The starting design is a 65-residue minibinder that lays its helix and several strands against the target, an N-acetyltransferase domain-containing protein from Erysiphaceae. All structures and binding effects described here are predictions, and nothing has been measured.

Target: MTSAIGSAEINIRPAETKDVESICSMLRNTFTHTFGHTVPDEDLEHFLQEAYNTQAINAELMDPATTSLVAEDPCQPGNIIGFAQLLRGSSDKEPCMKDTEKAVEMHRMYVDTNFHKKGIGSRFMKELERIAKDEGFLVMWLGVDEYHPYAKDVYRRWGYERVGRHPFKMGNCIQYDWVVRKQL

Starting design: MEERFFINLHVIEKENGFVFRFEFRGKEHTLRVKTKKEELDRVISLFYRFFRSEDRNVDFEVTFE

The binder's helix rests on the target's Phe31, Phe35, Tyr52, Phe168 and Met170, while its Phe22 and Phe24 cover the target's Phe47. Binder arginines at 32, 49 and 52 pair with acidic side chains. Each trial makes swaps in the binder and is compared with the reference, the best design so far.

Trial 1. What happens with valine in place of strand residue Arg32 and, on the helix, aspartate in place of Phe47, histidine in place of Phe50 and lysine in place of Arg52?

Result: The variant ranks far lower, with no reliable pose. Arg32 can bridge the target's Glu42 and Asp43, which valine cannot, and both phenylalanines normally lie on target Phe35. Losing charge pairing and hydrophobic cover together may be the cause.

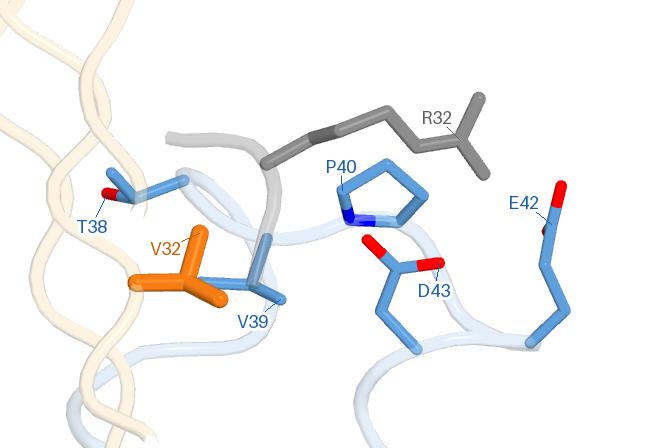
Valine in place of Arg32, overlaid on the earlier pose near target Glu42 and Asp43, with the old side chain gray, the new one orange and target residues blue. Throughout, dashed lines are the polar contacts of just the one model drawn; the text counts only contacts that most of the models share.

Trial 2. How does the binder fare with glutamate in place of strand residue Arg4 and, on the helix, tryptophan in place of Tyr48, tyrosine in place of Arg49 and glutamate in place of Ser53?

Result: It underperforms in silico, and its placement is uncertain. In the reference, Arg49 pairs with target Asp145 and Asp177, and Tyr48 rests on target Phe168. Bulkier rings may fit poorly here, but no swap is tested alone.

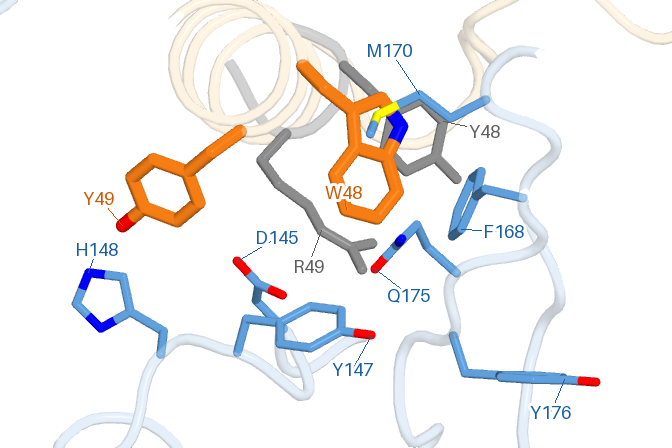
Tyrosine in place of Arg49 and tryptophan in place of Tyr48, near target Asp145 and Phe168.

Trial 3. What about leucine in place of strand residue Phe24, arginine in place of Ser45 and phenylalanine in place of Leu46 on the helix, and leucine in place of loop residue Arg56?

Result: The ranking is about the same, so the reference stays. Arg45 reaches target Asp145 and Asp177, and Phe46 meets target Phe31, Thr34 and Phe35. However, position 24 leaves the target's Phe47 and position 56 loses its salt bridges, so gains and losses may cancel.

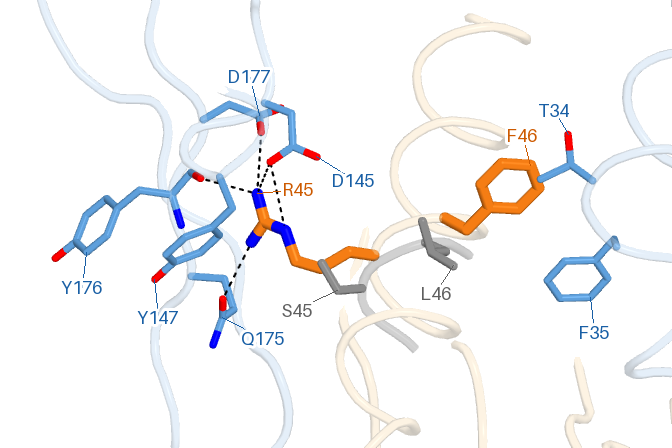
Arginine in place of Ser45 and phenylalanine in place of Leu46, near target Asp145, Asp177 and Phe35.

Trial 4. What does asparagine in place of Arg49, on the helix, do alone?

Result: Predicted binding is essentially unchanged, and the swap is not kept. Salt bridges to target Asp145 and Asp177 give way to hydrogen bonds with Asp145 and Gln175. A neutral polar group seems enough here.

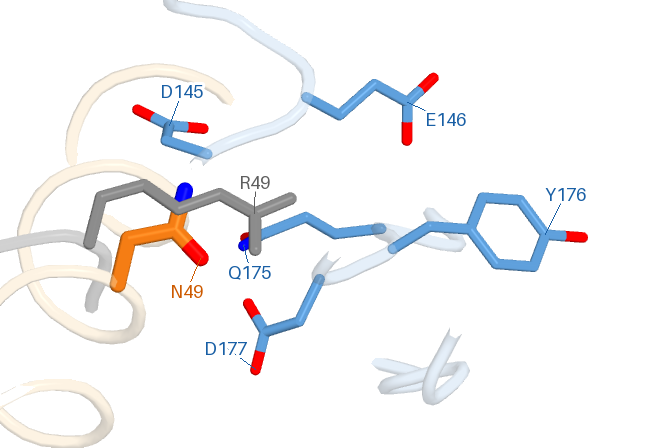
Asparagine in place of Arg49, beside target Asp145, Gln175 and Asp177.

Trial 5. On the strands, what follows from tyrosine in place of Phe22 and asparagine in place of Leu31?

Result: The modelled interaction gets weaker. The binder shifts, Tyr22 only grazes the target's Phe47, and position 31 moves from target Val39 and Asp43 to Phe35. Arg32 also loses its bridge to target Glu42. Added polarity probably suits this hydrophobic patch poorly.

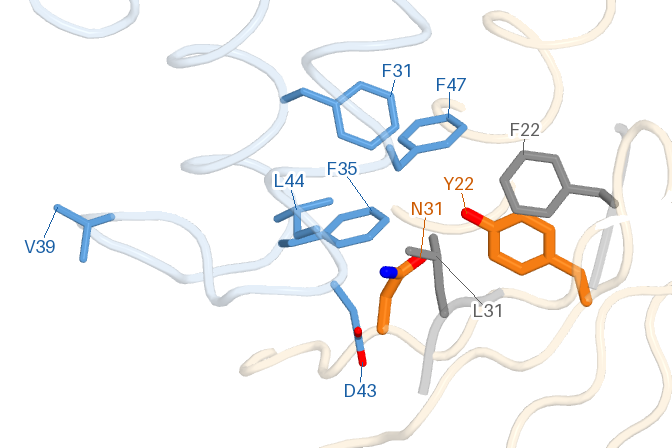
Asparagine in place of Leu31 and tyrosine in place of Phe22, near target Phe35, Val39 and Phe47.

Trial 6. What comes of valine in place of loop residue Glu2, methionine in place of strand residue Arg32 and, on the helix, valine in place of Ile44 and asparagine in place of Leu46?

Result: This is a poorer predicted binder, without a dependable pose. Methionine cannot form Arg32's salt bridges, and the helix offers less hydrophobic surface to target Met170 and Phe35. Any of these could contribute.

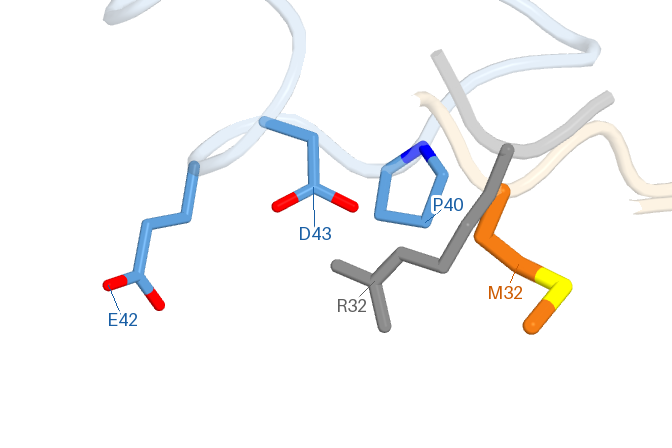
Methionine in place of Arg32, near target Pro40, Glu42 and Asp43.

Trial 7. What is the effect of leucine in place of Glu54, at the end of the helix?

Result: It outperforms the reference in silico and replaces it. Glutamate's hydrogen bond to target Tyr52 and salt bridge to Arg108 disappear, and leucine merely brushes Arg108. Meanwhile, the binder's Phe24 and Arg25 gain contact with target Glu50. Burying a charge here may cost more than it returns, though the contacts alone do not explain the gain.

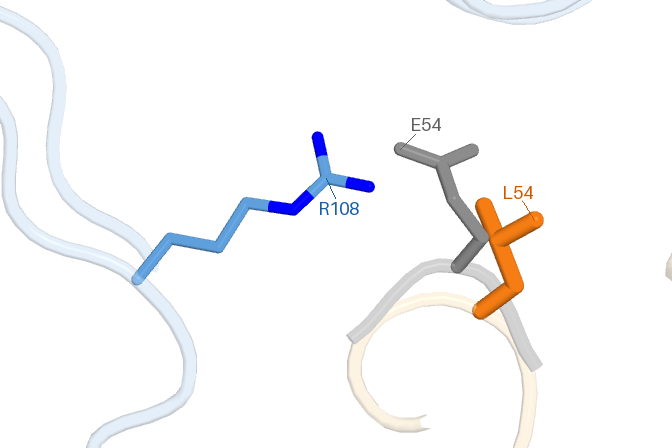
Leucine in place of Glu54 beside target Arg108, with the old binder overlaid on the new pose.

Trial 8. How about isoleucine in place of Phe51 on the helix and tryptophan in place of Phe60 on the last strand?

Result: The design ranks lower. Ile51 still meets the target's Phe47, and position 60 still only skims target Lys169. The binder's Phe50, however, loses the target's Phe47, Ala51 and Tyr52, suggesting that the swaps disturb nearby packing.

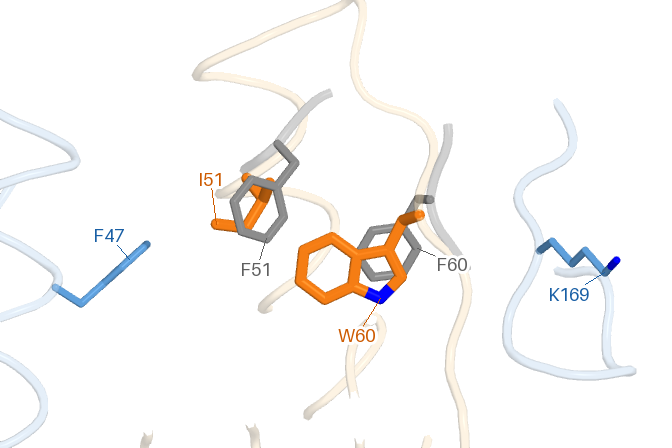
Isoleucine in place of Phe51 and tryptophan in place of Phe60, with target Phe47 and Lys169.

Trial 9. What do arginine in place of helix residue Val43 and alanine in place of loop residue Asp55 bring?

Result: The modelled interaction gets stronger, and both swaps carry forward. Position 43 keeps target Phe35 but loses Thr38. Ala55 lightly touches target His107, whereas aspartate had no stable partner. The binder's Met1 also settles against target Glu60, Asp63 and Leu87. Neither swap can be credited separately.

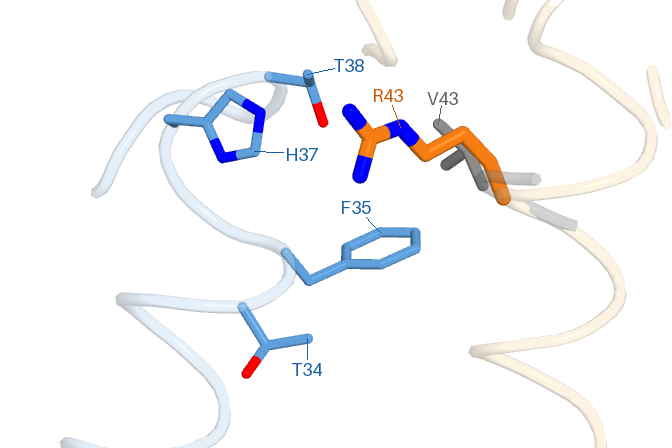
Arginine in place of Val43, near target Phe35 and Thr38.

Trial 10. What happens with glutamate in place of strand residue Thr30, isoleucine in place of Arg43 and glutamate in place of Leu54 on the helix, and aspartate in place of loop residue Ala55?

Result: The variant ranks much lower. Glu54 regains its bonds to target Tyr52 and Arg108, but Ile43 hardly reaches target Phe35 and Met1 loses its contacts. Glu30 lies near target Asp43. The added negative charge is a plausible burden.

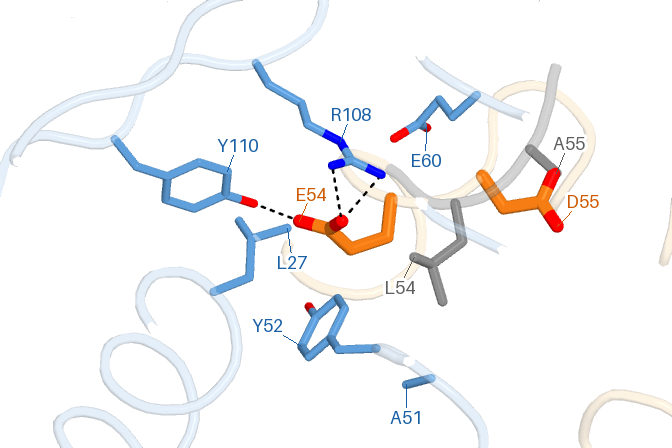
Glutamate in place of Leu54 and aspartate in place of Ala55, near target Tyr52 and Arg108.

Trial 11. What about leucine in place of Phe22 and tyrosine in place of Lys27 on the strands, with alanine in place of Asp41 and glutamine in place of Arg52 on the helix?

Result: It is a far poorer predicted binder, with no trustworthy pose. The swaps remove a ring from the target's Phe47, a salt bridge to its Glu50 and a side chain touching its Met170. Arg52 makes only light contact in the reference, so the other losses may matter more.

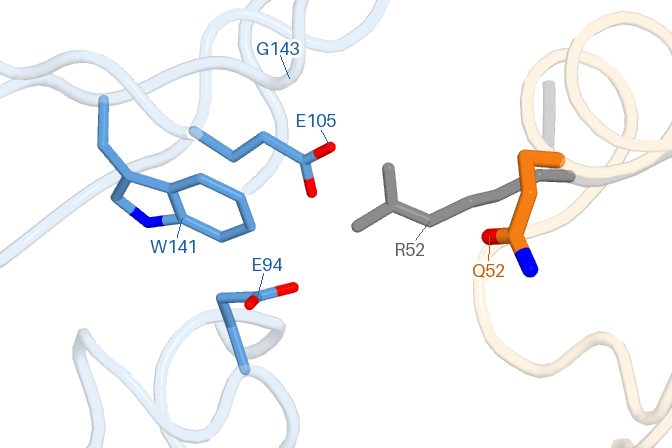
Glutamine in place of Arg52, near target Glu94, Glu105 and Trp141.

Trial 12. How does aspartate in place of Ser45, on the helix, fare alone?

Result: It underperforms in silico. The side chain moves from target Tyr147 to Met170, and Met1 loses some of its hold. Repulsion from the nearby target Asp145 and Asp177 is a likely reason.

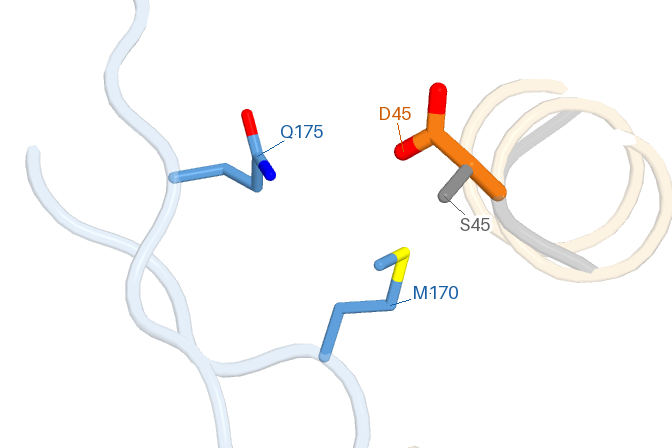
Aspartate in place of Ser45 near target Met170 and Gln175, with the old binder overlaid on the new pose.

Trial 13. Also on the helix, what comes of asparagine in place of Leu46 and tyrosine in place of Arg49?

Result: The modelled interaction weakens. Position 46 keeps target Phe35 but loses Thr34. Tyr49 lies against target Asp145 without arginine's bonds to Gly143 and Asp177. Trial 4 shows that this charge can be spared, so tyrosine's bulk or the polar Asn46 seems more likely responsible.

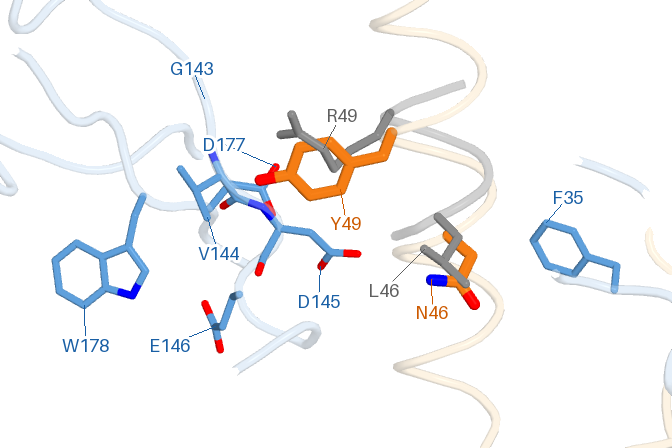
Tyrosine in place of Arg49 and asparagine in place of Leu46, near target Asp145, Asp177 and Phe35.

Trial 14. What follows from tryptophan in place of strand residue His29 and, on the helix, phenylalanine in place of Arg43, arginine in place of Ser45 and glycine in place of Ser53?

Result: This better predicted binder becomes the reference. Trp29 extends its position's contact from the target's Phe47 to His46 and Glu50, and Phe43 covers target Thr38 as well as Phe35. Arg45 adds a salt bridge to target Asp145, while Gly53 keeps serine's backbone bonds to target His107 and Arg108. Broader packing and charge pairing probably share the credit.

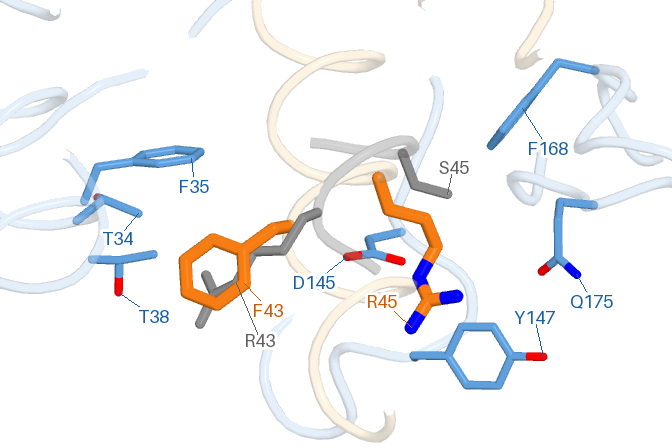
Arginine in place of Ser45 and phenylalanine in place of Arg43, near target Asp145, Tyr147, Phe35 and Thr38.

Trial 15. What about phenylalanine in place of Leu31 and leucine in place of Phe60 on the strands, with lysine in place of Arg45 and leucine in place of Gly53 on the helix?

Result: The design ranks lower. Phe31 touches more of the target, and Lys45 pairs with its Asp145 and Asp177. Yet position 60 leaves target Phe168, and residues 53 and 55 lose their backbone bonds to target His107. Leucine at 53 may crowd this close approach.

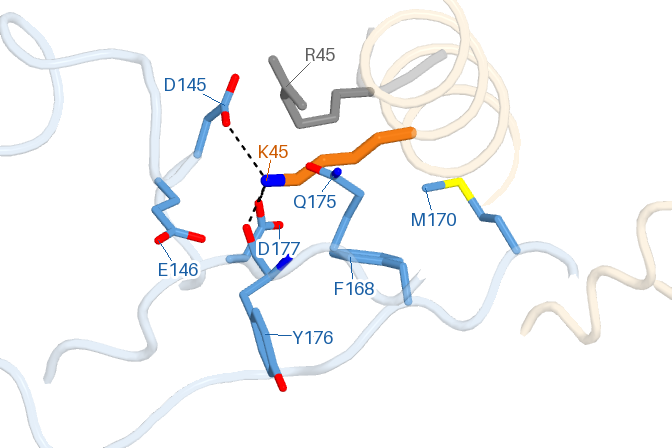
Lysine in place of Arg45, near target Asp145, Phe168 and Asp177.

Trial 16. What happens with glutamate in place of Arg32 and glycine in place of Val62 on the strands, plus glutamate in place of Phe50 and glutamine in place of Arg52 on the helix?

Result: The modelled interaction gets much weaker. Glu32 trades salt bridges for a like charge near target Asp41. Glu50 hydrogen-bonds to target Tyr52 and Tyr110, but puts an acid into an aromatic pocket. Position 52 loses target Glu94, and position 62 loses Met170. The misplaced charges are likely contributors.

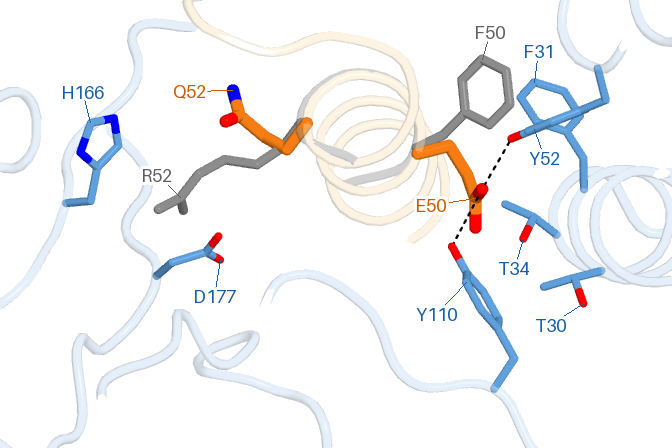
Glutamate in place of Phe50 and glutamine in place of Arg52, near target Phe31, Tyr52 and Tyr110.

Trial 17. How does the binder fare with tyrosine in place of Phe24 and tryptophan in place of Lys27 on the strands, and tyrosine in place of Phe47 and isoleucine in place of Arg49 on the helix?

Result: It underperforms badly in silico and cannot be placed with confidence. The swaps remove salt bridges to target Glu50 and Asp177, and add hydroxyls to rings that lie on the target's Phe47, Phe31 and Phe35. Both kinds of change may hurt.

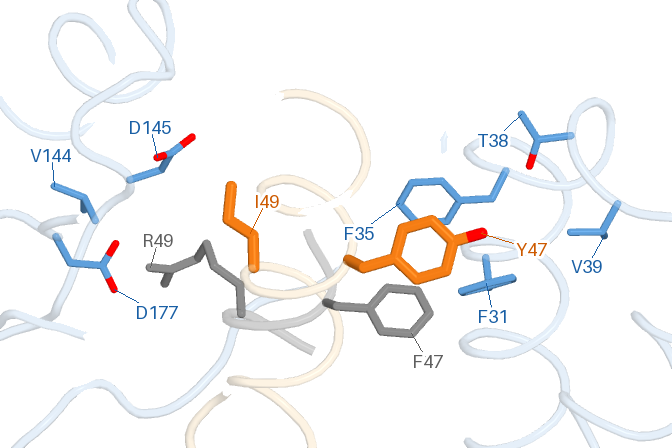
Tyrosine in place of Phe47 and isoleucine in place of Arg49, near target Phe31, Phe35 and Asp177.

The best design comes from trial 14. It carries Trp29, Phe43, Arg45, Gly53, Leu54 and Ala55, has a confidently modelled interface and ranks far above the start.

Final design: MEERFFINLHVIEKENGFVFRFEFRGKEWTLRVKTKKEELDRFIRLFYRFFRGLARNVDFEVTFE

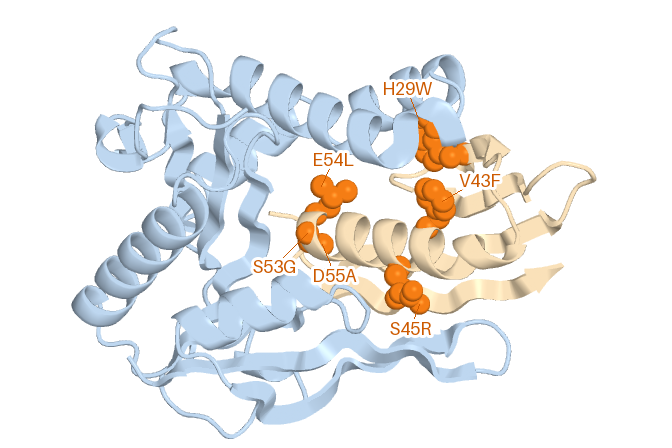
The final complex, with the target pale blue, the binder pale orange and side chains that differ from the start shown as orange spheres.

The predictions favor broad hydrophobic cover of the target's Phe31, Phe35, Phe47 and Tyr52. The binder supplies it with aromatic rings at 22, 24, 29, 43, 47, 50 and 51, and leucines at 31, 46 and 54. Its Ile44, Tyr48, Phe60 and Val62 cover a second patch around target Phe168 and Met170.

Around these patches, the predictions favor positive groups facing target acids: Arg32 at Glu42 and Asp43, Lys27 at Glu50, and Arg45 at Asp145. Position 49 accepts arginine or asparagine, and small residues at 53 and 55 appear to suit the backbone's approach to target His107.

The clearest things to avoid are aspartate at 45 and glutamate at 54, each tested alone. Designs that replace Arg32, put a ring at 49 or add polar groups to the hydrophobic face also rank lower, though those swaps always come with others.